Researcher: A binder for this site on the AroM protein from Clostridia faces mixed chemistry: a helix and nearby loops where hydrophobic side chains lie among polar and charged ones. It has to cover nonpolar surface while compensating any polar groups it takes out of water.

The target sequence is: MKIGAVTIGQSPRTDVMADMKAILGEEVEVLEAGALDGISMEEIKQMEPAKGDYVLVSRLQNGEFAKFGESFILSRLQDCITRLEHNGAELIMFLCAGSFPDIFQANVPLIYPSKILNGIAKAVSKRSNMILITPDAQQIQQAYDQWGPIMDQVAPIAANPYGSREELVEAAQKAKEIDSDLIVMDCIGYTEEAKKLVRKISGKPVILCRTMLARAVSEWLDA

The starting design, a minibinder of 84 residues, is: GPHMADESYAILFDILAELDRAGLVHNDDAFLDLLDGSGISEEDKAILRNMRFGWIVFHYDYKKDSPDPQRNFRDAMRKAVASR

Co-folded model of the target and the binder:
Amino acid sequence: MKIGAVTIGQSPRTDVMADMKAILGEEVEVLEAGALDGISMEEIKQMEPAKGDYVLVSRLQNGEFAKFGESFILSRLQDCITRLEHNGAELIMFLCAGSFPDIFQANVPLIYPSKILNGIAKAVSKRSNMILITPDAQQIQQAYDQWGPIMDQVAPIAANPYGSREELVEAAQKAKEIDSDLIVMDCIGYTEEAKKLVRKISGKPVILCRTMLARAVSEWLDA
Amino acid sequence: GPHMADESYAILFDILAELDRAGLVHNDDAFLDLLDGSGISEEDKAILRNMRFGWIVFHYDYKKDSPDPQRNFRDAMRKAVASR
Repeated sequence: MKIGAVTIGQSPRTDVMADMKAILGEEVEVLEAGALDGISMEEIKQMEPAKGDYVLVSRLQNGEFAKFGESFILSRLQDCITRLEHNGAELIMFLCAGSFPDIFQANVPLIYPSKILNGIAKAVSKRSNMILITPDAQQIQQAYDQWGPIMDQVAPIAANPYGSREELVEAAQKAKEIDSDLIVMDCIGYTEEAKKLVRKISGKPVILCRTMLARAVSEWLDA
Repeated sequence: GPHMADESYAILFDILAELDRAGLVHNDDAFLDLLDGSGISEEDKAILRNMRFGWIVFHYDYKKDSPDPQRNFRDAMRKAVASR
């Protein structure tokens, strides 16, 4: 079984795939492609989001956390999808929690963690509320725009998934003080360790992007 | 669903092509300036302002080198507008 994984940044995402492969199983071969593969750091620095452009974030191969405007990225994602399908991917999952519309062309299923997270949060929140942990303060307004039609109350908190442990502790402490049904950690970059820390400190149920994506894909594959 | 005039798609393509020649096709502020000054109706401008800029750029980037770029862009954008 071959599946594709596409990132808005650079492939491979071995950090992400280590956690996801534990759920997907050894029999699933994952082909990876990244929108910024083969792009120099100088070129990447020119992709900073303009005021009205949708903000995407990713860890780069050099370890840095970087922001990009989606207007630079979407055509490159389509090229990745086309290559992954050509190479035999039977479905393609996005290694990004960004909200993407159904604009991409493929003959195989495209699996979006944003849609999975939206659906599960809506389904399990009794009071139609949630806390959203998002990677960067610049994404807070777009989080309100995306989640507002879905949930009656959304409380976003910024915490860099690649930053200090103390930053995540502070986010979890803020989340503890908010009366809400659950926390969604809305980035592929948050780890299982980060989820456990947030759950322990906040005392609230936590849905993690990377593992929820892997479980949904595993269910689809009947693996 | 939402509907724009065919003339609006043609003007929109010309705006994006002008920005592309200037190296500004990824600049939302430059796009909005040209949109505001264009002959596109206020109703159709409102539709475009409510779309994510990156989606508009995507359809332009993907169709601009095709054999009939204005038609292919219009057809792709018409579907995108209708699905809002």

Modeller: All structures and binding effects here come from computation rather than measurement, so they may be mistaken. Each trial makes one swap in the binder and is compared with the working design, the best variant so far.

Researcher: What does F58L do, in the binder's helix 4?

Modeller: Predicted affinity decreases sharply. F58 rests against the target's L74, S75, Q78, I103 and F104, whereas the leucine variant has no reliable bound arrangement. Leucine is still hydrophobic, but probably cannot span this patch as a broad, flat ring does. F58 stays.

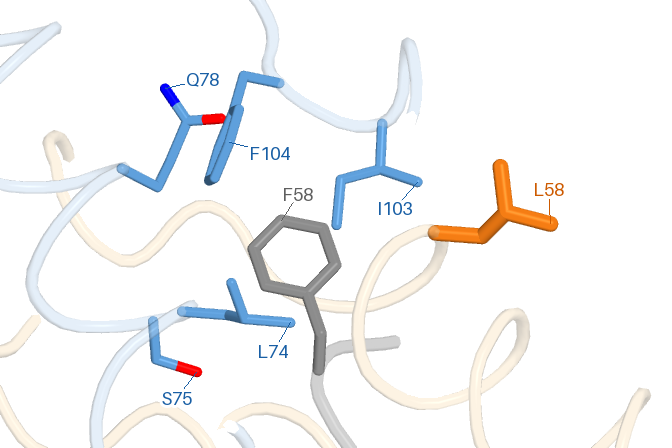
F58L, overlaid on the earlier design's pose, with the old side chain gray, the new one orange and target residues L74, S75, Q78, I103 and F104 blue. Each close-up shows one of several predicted models, with close polar atoms joined by dashes; the discussion ignores those that don't recur across predictions.

Researcher: And W55E, about a turn earlier in that helix?

Modeller: This swap is expected to enhance affinity. Tryptophan touches the target's P101; glutamate keeps that contact and also reaches the target's I103, although binder F58 loses touch with target F104. No salt bridge appears. Glutamate's methylene groups may supply enough packing while its charged end faces water. E55 enters the working design.

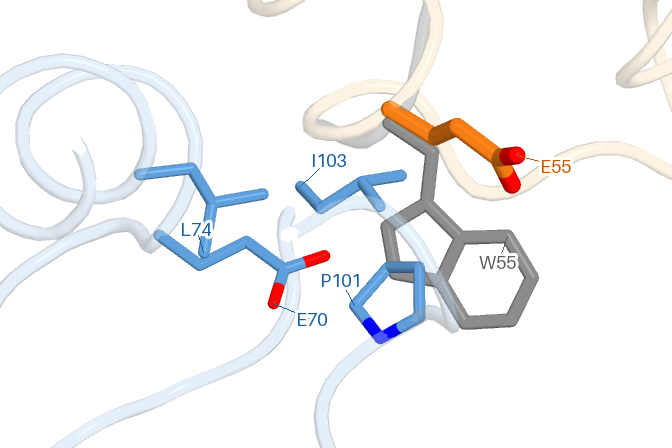
W55E beside target residues E70, L74, P101 and I103.

Researcher: How does H26D fare, in a binder loop?

Modeller: Computed binding goes down steeply. H26 hydrogen-bonds to the backbone of the target's S71 and lies against both that serine and its neighbour F72. With aspartate, the binder cannot be placed with confidence. A shorter, charged side chain may lose the ring packing and be costly to shield from water.

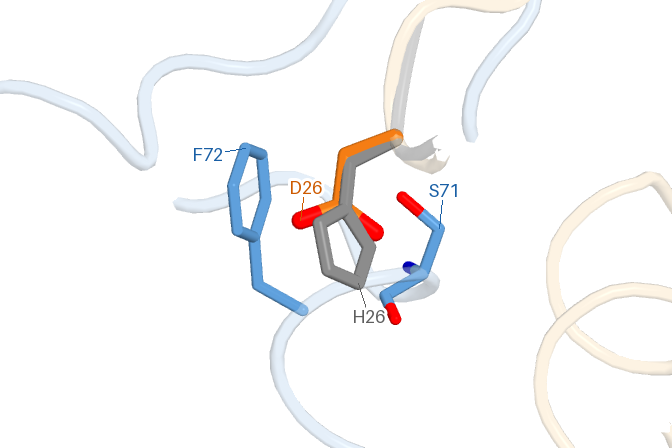
H26D, superimposed on the earlier design's pose, with target S71 and F72.

Researcher: What about V57L, back in helix 4?

Modeller: It is predicted to diminish binding greatly. V57 sits against the target's S71, and leucine leaves the docking uncertain. It adds only one carbon, but reaches farther and branches differently, so I suspect crowding where the two helices meet. Valine is kept.

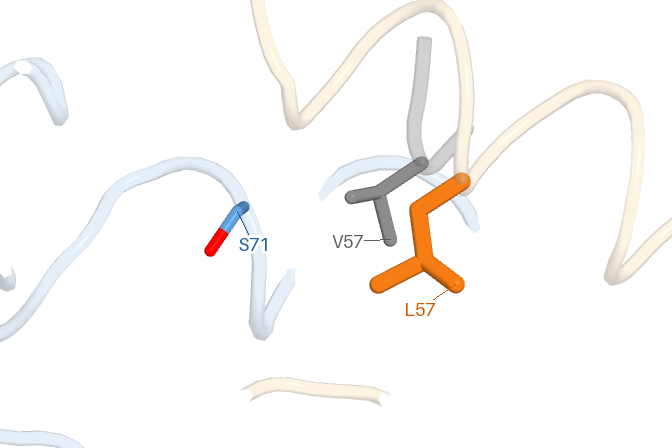
V57L next to target S71.

Researcher: What happens with F58A?

Modeller: There is a large decrease in predicted affinity. Alanine removes the ring that covers the target's L74, S75, Q78 and I103, and no dependable complex emerges. A lone methyl group would presumably leave most of that surface uncovered.

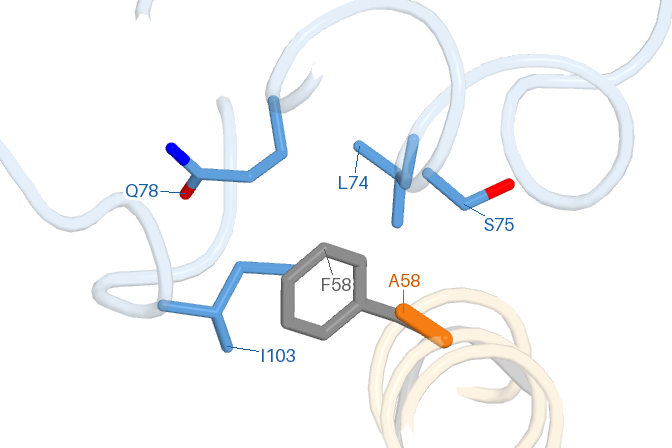
F58A with target residues L74, S75, Q78 and I103.

Researcher: And G54Q, also in helix 4?

Modeller: That is expected to reduce affinity severely. G54 only grazes the target's D53, E70, S71 and L74, and the glutamine variant has no trustworthy placement. Glycine's value may be the room it leaves, letting the helix approach closely enough for neighbouring side chains to engage. Even a residue with little contact can be hard to replace.

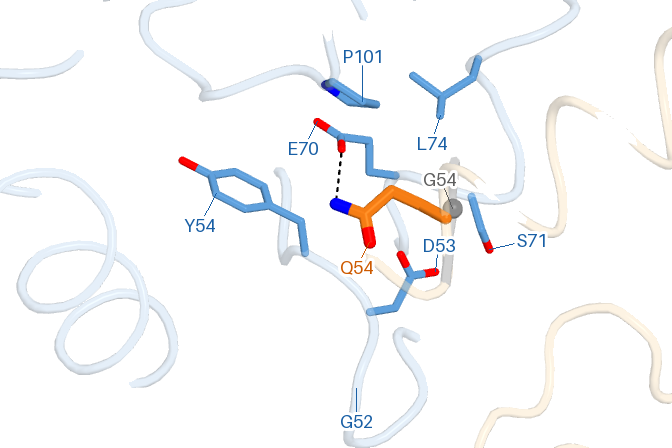
G54Q among target residues including D53, E70, S71 and L74.

Researcher: What follows from R52Y, in the loop just before that helix?

Modeller: Computed binding goes down a long way. R52 forms a salt bridge with the target's E70, hydrogen-bonds to the backbone of target S99 and leans on target Y54. How the tyrosine variant would sit is unresolved. Its ring could offer packing, but it lacks the positive charge and flexible reach that probably suit arginine to these partners.

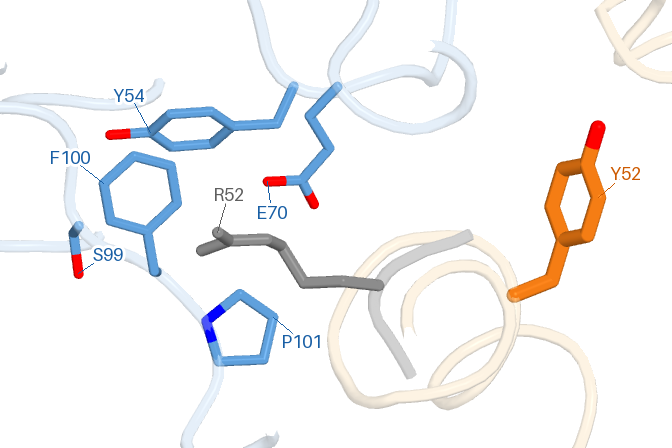
R52Y, laid over the earlier design's pose, with target Y54, E70, S99, F100 and P101.

Researcher: How does H26L compare with the working design?

Modeller: Predicted affinity decreases markedly, and the bound geometry is uncertain. Leucine could in principle lie against the target's F72, but its side chain cannot replace histidine's hydrogen bond to the target's S71 backbone. Hydrophobicity alone seems insufficient here.

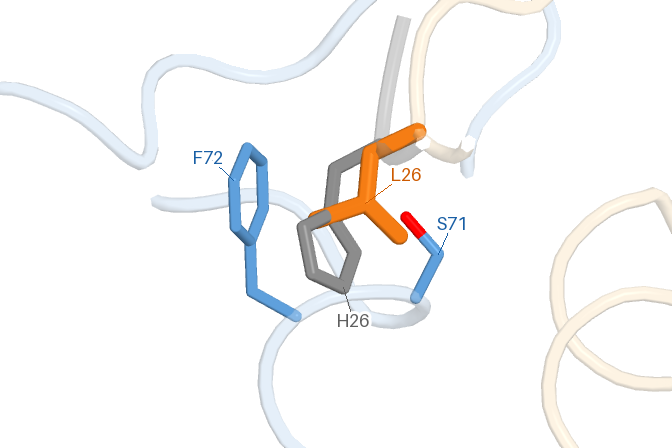
H26L beside target S71 and F72.

Researcher: And H26M?

Modeller: Methionine is also predicted to diminish binding strongly, with no convincing fit to the target. Its flexibility lets it adapt to many surfaces, yet it has neither a flat ring nor a side-chain hydrogen-bond donor to offer the target's S71 and F72.

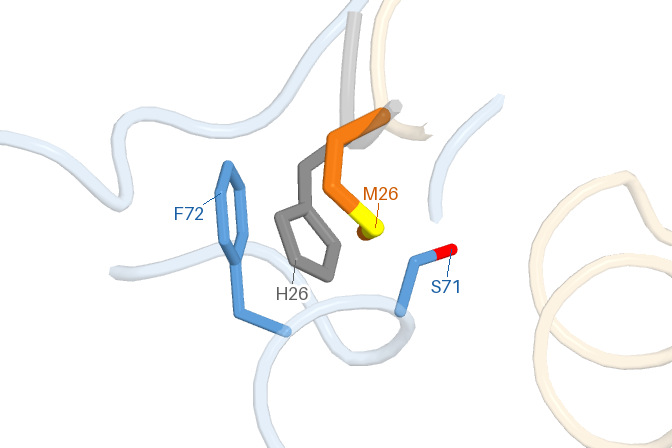
H26M near the target's S71 and F72.

Researcher: What does H26Y give?

Modeller: A steep drop in computed binding, again without a reliable pose. Tyrosine has a ring and a donor, but its hydroxyl lies much farther out than histidine's nitrogens. Together, these swaps suggest that the target's S71 and F72 favor a compact ring with its hydrogen-bonding atom built in. H26 remains.

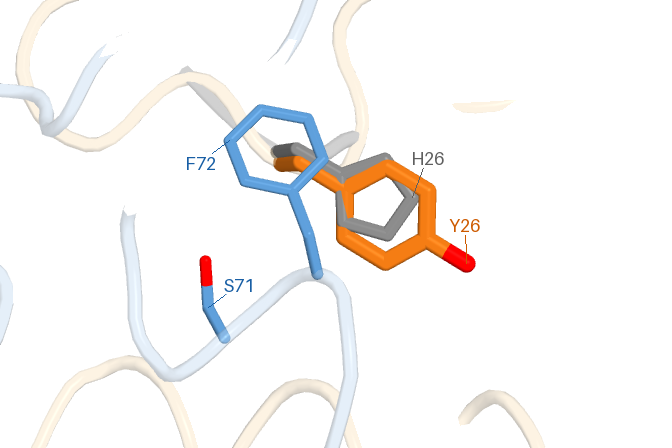
H26Y with target residues S71 and F72.

Researcher: What is the effect of F58Y?

Modeller: It is expected to reduce affinity, though less drastically than leucine or alanine there. Tyrosine preserves the packing against the target's L74, S75, Q78 and I103 and adds a hydrogen bond to that Q78, so the contacts alone do not explain the loss. Perhaps taking the hydroxyl out of water costs more than the bond repays. The working design still carries only W55E.

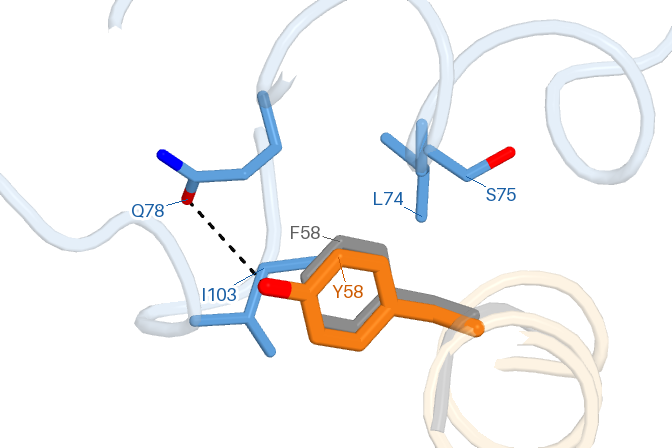
F58Y against target residues L74, S75, Q78 and I103.

Researcher: And Y62R, farther along helix 4?

Modeller: Predicted affinity increases greatly. Tyrosine simply rests on the target's Q78. Arginine retains that contact, packs against target S75, hydrogen-bonds to both its side chain and its backbone, and forms a salt bridge with target D79. A long chain ending in a positive, donor-rich group appears well matched to this polar stretch of helix. R62 is carried forward with E55.

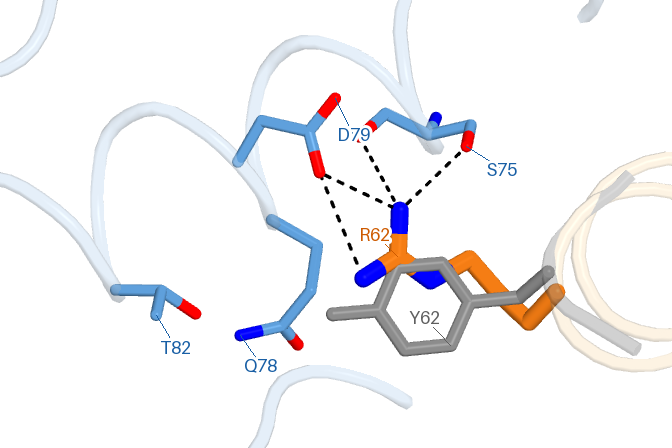
Y62R alongside target S75, Q78, D79 and T82.

Researcher: What does R62H do from there?

Modeller: Computed binding goes down sharply. Histidine still touches the target's S75, but loses arginine's hydrogen bonds, the packing on target Q78 and the salt bridge to target D79. Binder D61 gains a hydrogen bond to target S75, which does not make up the difference. Like tyrosine, the mostly neutral histidine is probably a poor partner for the acid. R62 is retained.

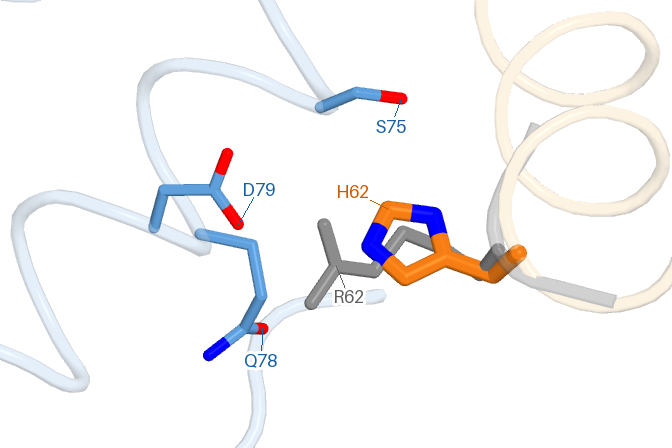
R62H with target residues S75, Q78 and D79.

Researcher: How about F53H, at the start of helix 4?

Modeller: The swap is predicted to diminish binding substantially. F53 lies against the target's S71, while the histidine variant cannot be positioned reliably. That contact hardly explains so large an effect, though a smaller, more polar ring may fill the space less well or support the binder's own fold poorly.

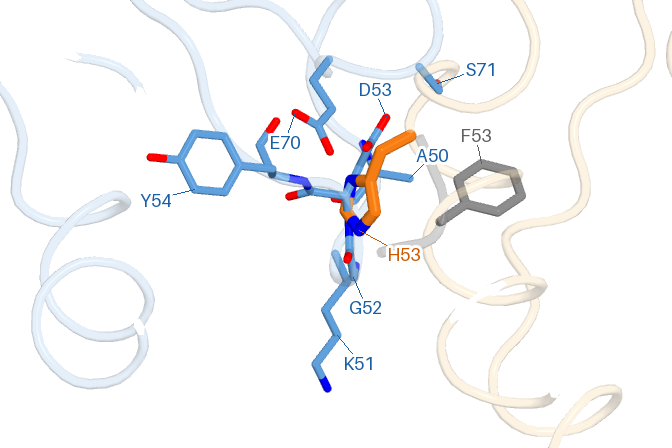
F53H, overlaid on the earlier design's pose, near target residues including G52, D53, Y54 and S71.

Researcher: What comes of F58V?

Modeller: Predicted affinity decreases heavily, and no well-defined complex results. Valine is probably too short to cover the target's L74, S75, Q78 and I103 as phenylalanine does. Its branching next to the backbone is also generally less favorable in a helix.

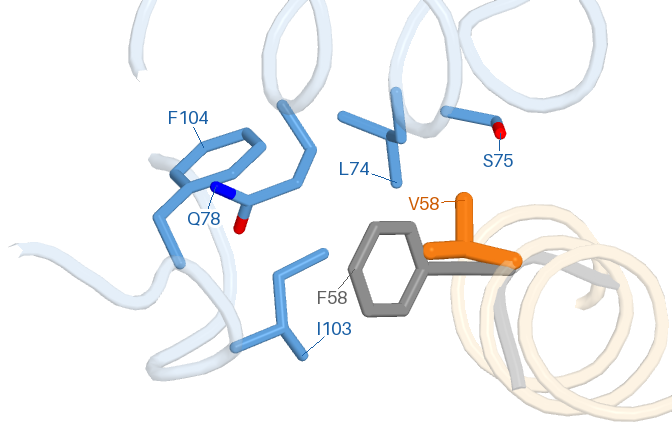
F58V, placed on the earlier design's pose, with target L74, S75, Q78, I103 and F104.

Researcher: And F58I?

Modeller: Isoleucine, too, is expected to reduce affinity greatly, leaving the pose in doubt. It is larger than valine but still lacks a flat face. Every aliphatic replacement tried here does much worse, while tyrosine keeps the packing at a smaller cost, which suggests that this patch prefers a nonpolar aromatic ring. F58 stays.

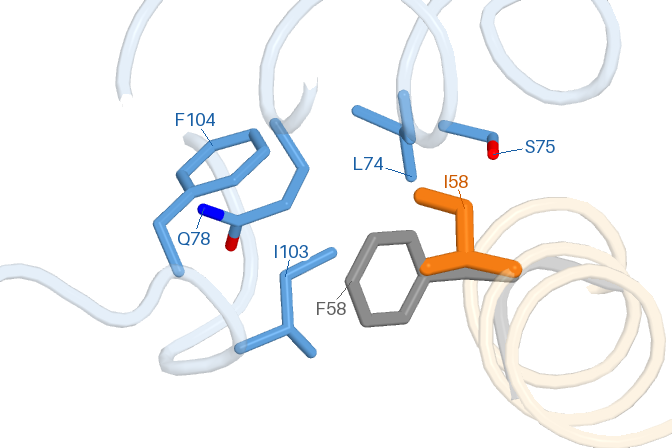
F58I, superimposed on the earlier design's pose, beside target L74, S75, Q78, I103 and F104.

Researcher: What does D28A do, in the binder's helix 2?

Modeller: It is predicted to boost binding. Aspartate touches the target's G52, while alanine contacts both that glycine and the target's D53. Removing a negative charge near that acidic residue plausibly eases repulsion, and a small methyl group can settle close to the loop. A28 joins the working design.

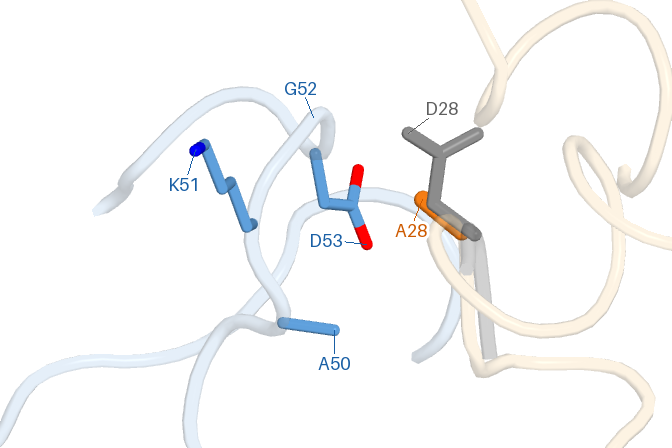
D28A beside target residues A50, K51, G52 and D53.

Researcher: Which design ranks best overall?

Modeller: The one carrying D28A/W55E/Y62R. Its predicted affinity is far higher than the starting design's, and its interface is modelled with confidence.

Its sequence is: GPHMADESYAILFDILAELDRAGLVHNADAFLDLLDGSGISEEDKAILRNMRFGEIVFHYDRKKDSPDPQRNFRDAMRKAVASR

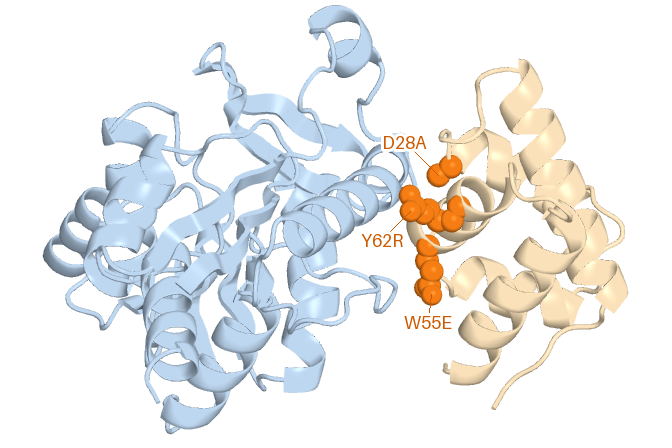
The whole final complex, with the target pale blue, the binder pale orange and the side chains changed by D28A/W55E/Y62R as orange spheres.

Researcher: So what does this target want from a binder?

Modeller: The predictions favor an interface carried mainly by the binder's helix 4, with a phenylalanine at 58 covering the target's L74, S75, Q78 and I103. Arginines on either side meet the target's acids: binder R52 pairs with E70, and binder R62 with D79, each also hydrogen-bonding to the target's backbone. Around the target's S71, they favor a close fit from the binder's histidine at 26, phenylalanine at 53, glycine at 54 and valine at 57. Glutamate is preferred to tryptophan at binder position 55, against the target's P101 and I103, and small, neutral alanine to aspartate at 28.

The changes to avoid, by these predictions, are added bulk at 54 or 57, an aliphatic side chain or an extra hydroxyl at 58, a polar ring at 53, rings in place of either arginine, and the loss of histidine at 26. Shape and charge appear to matter together, and an added hydrogen bond does not by itself guarantee higher predicted affinity.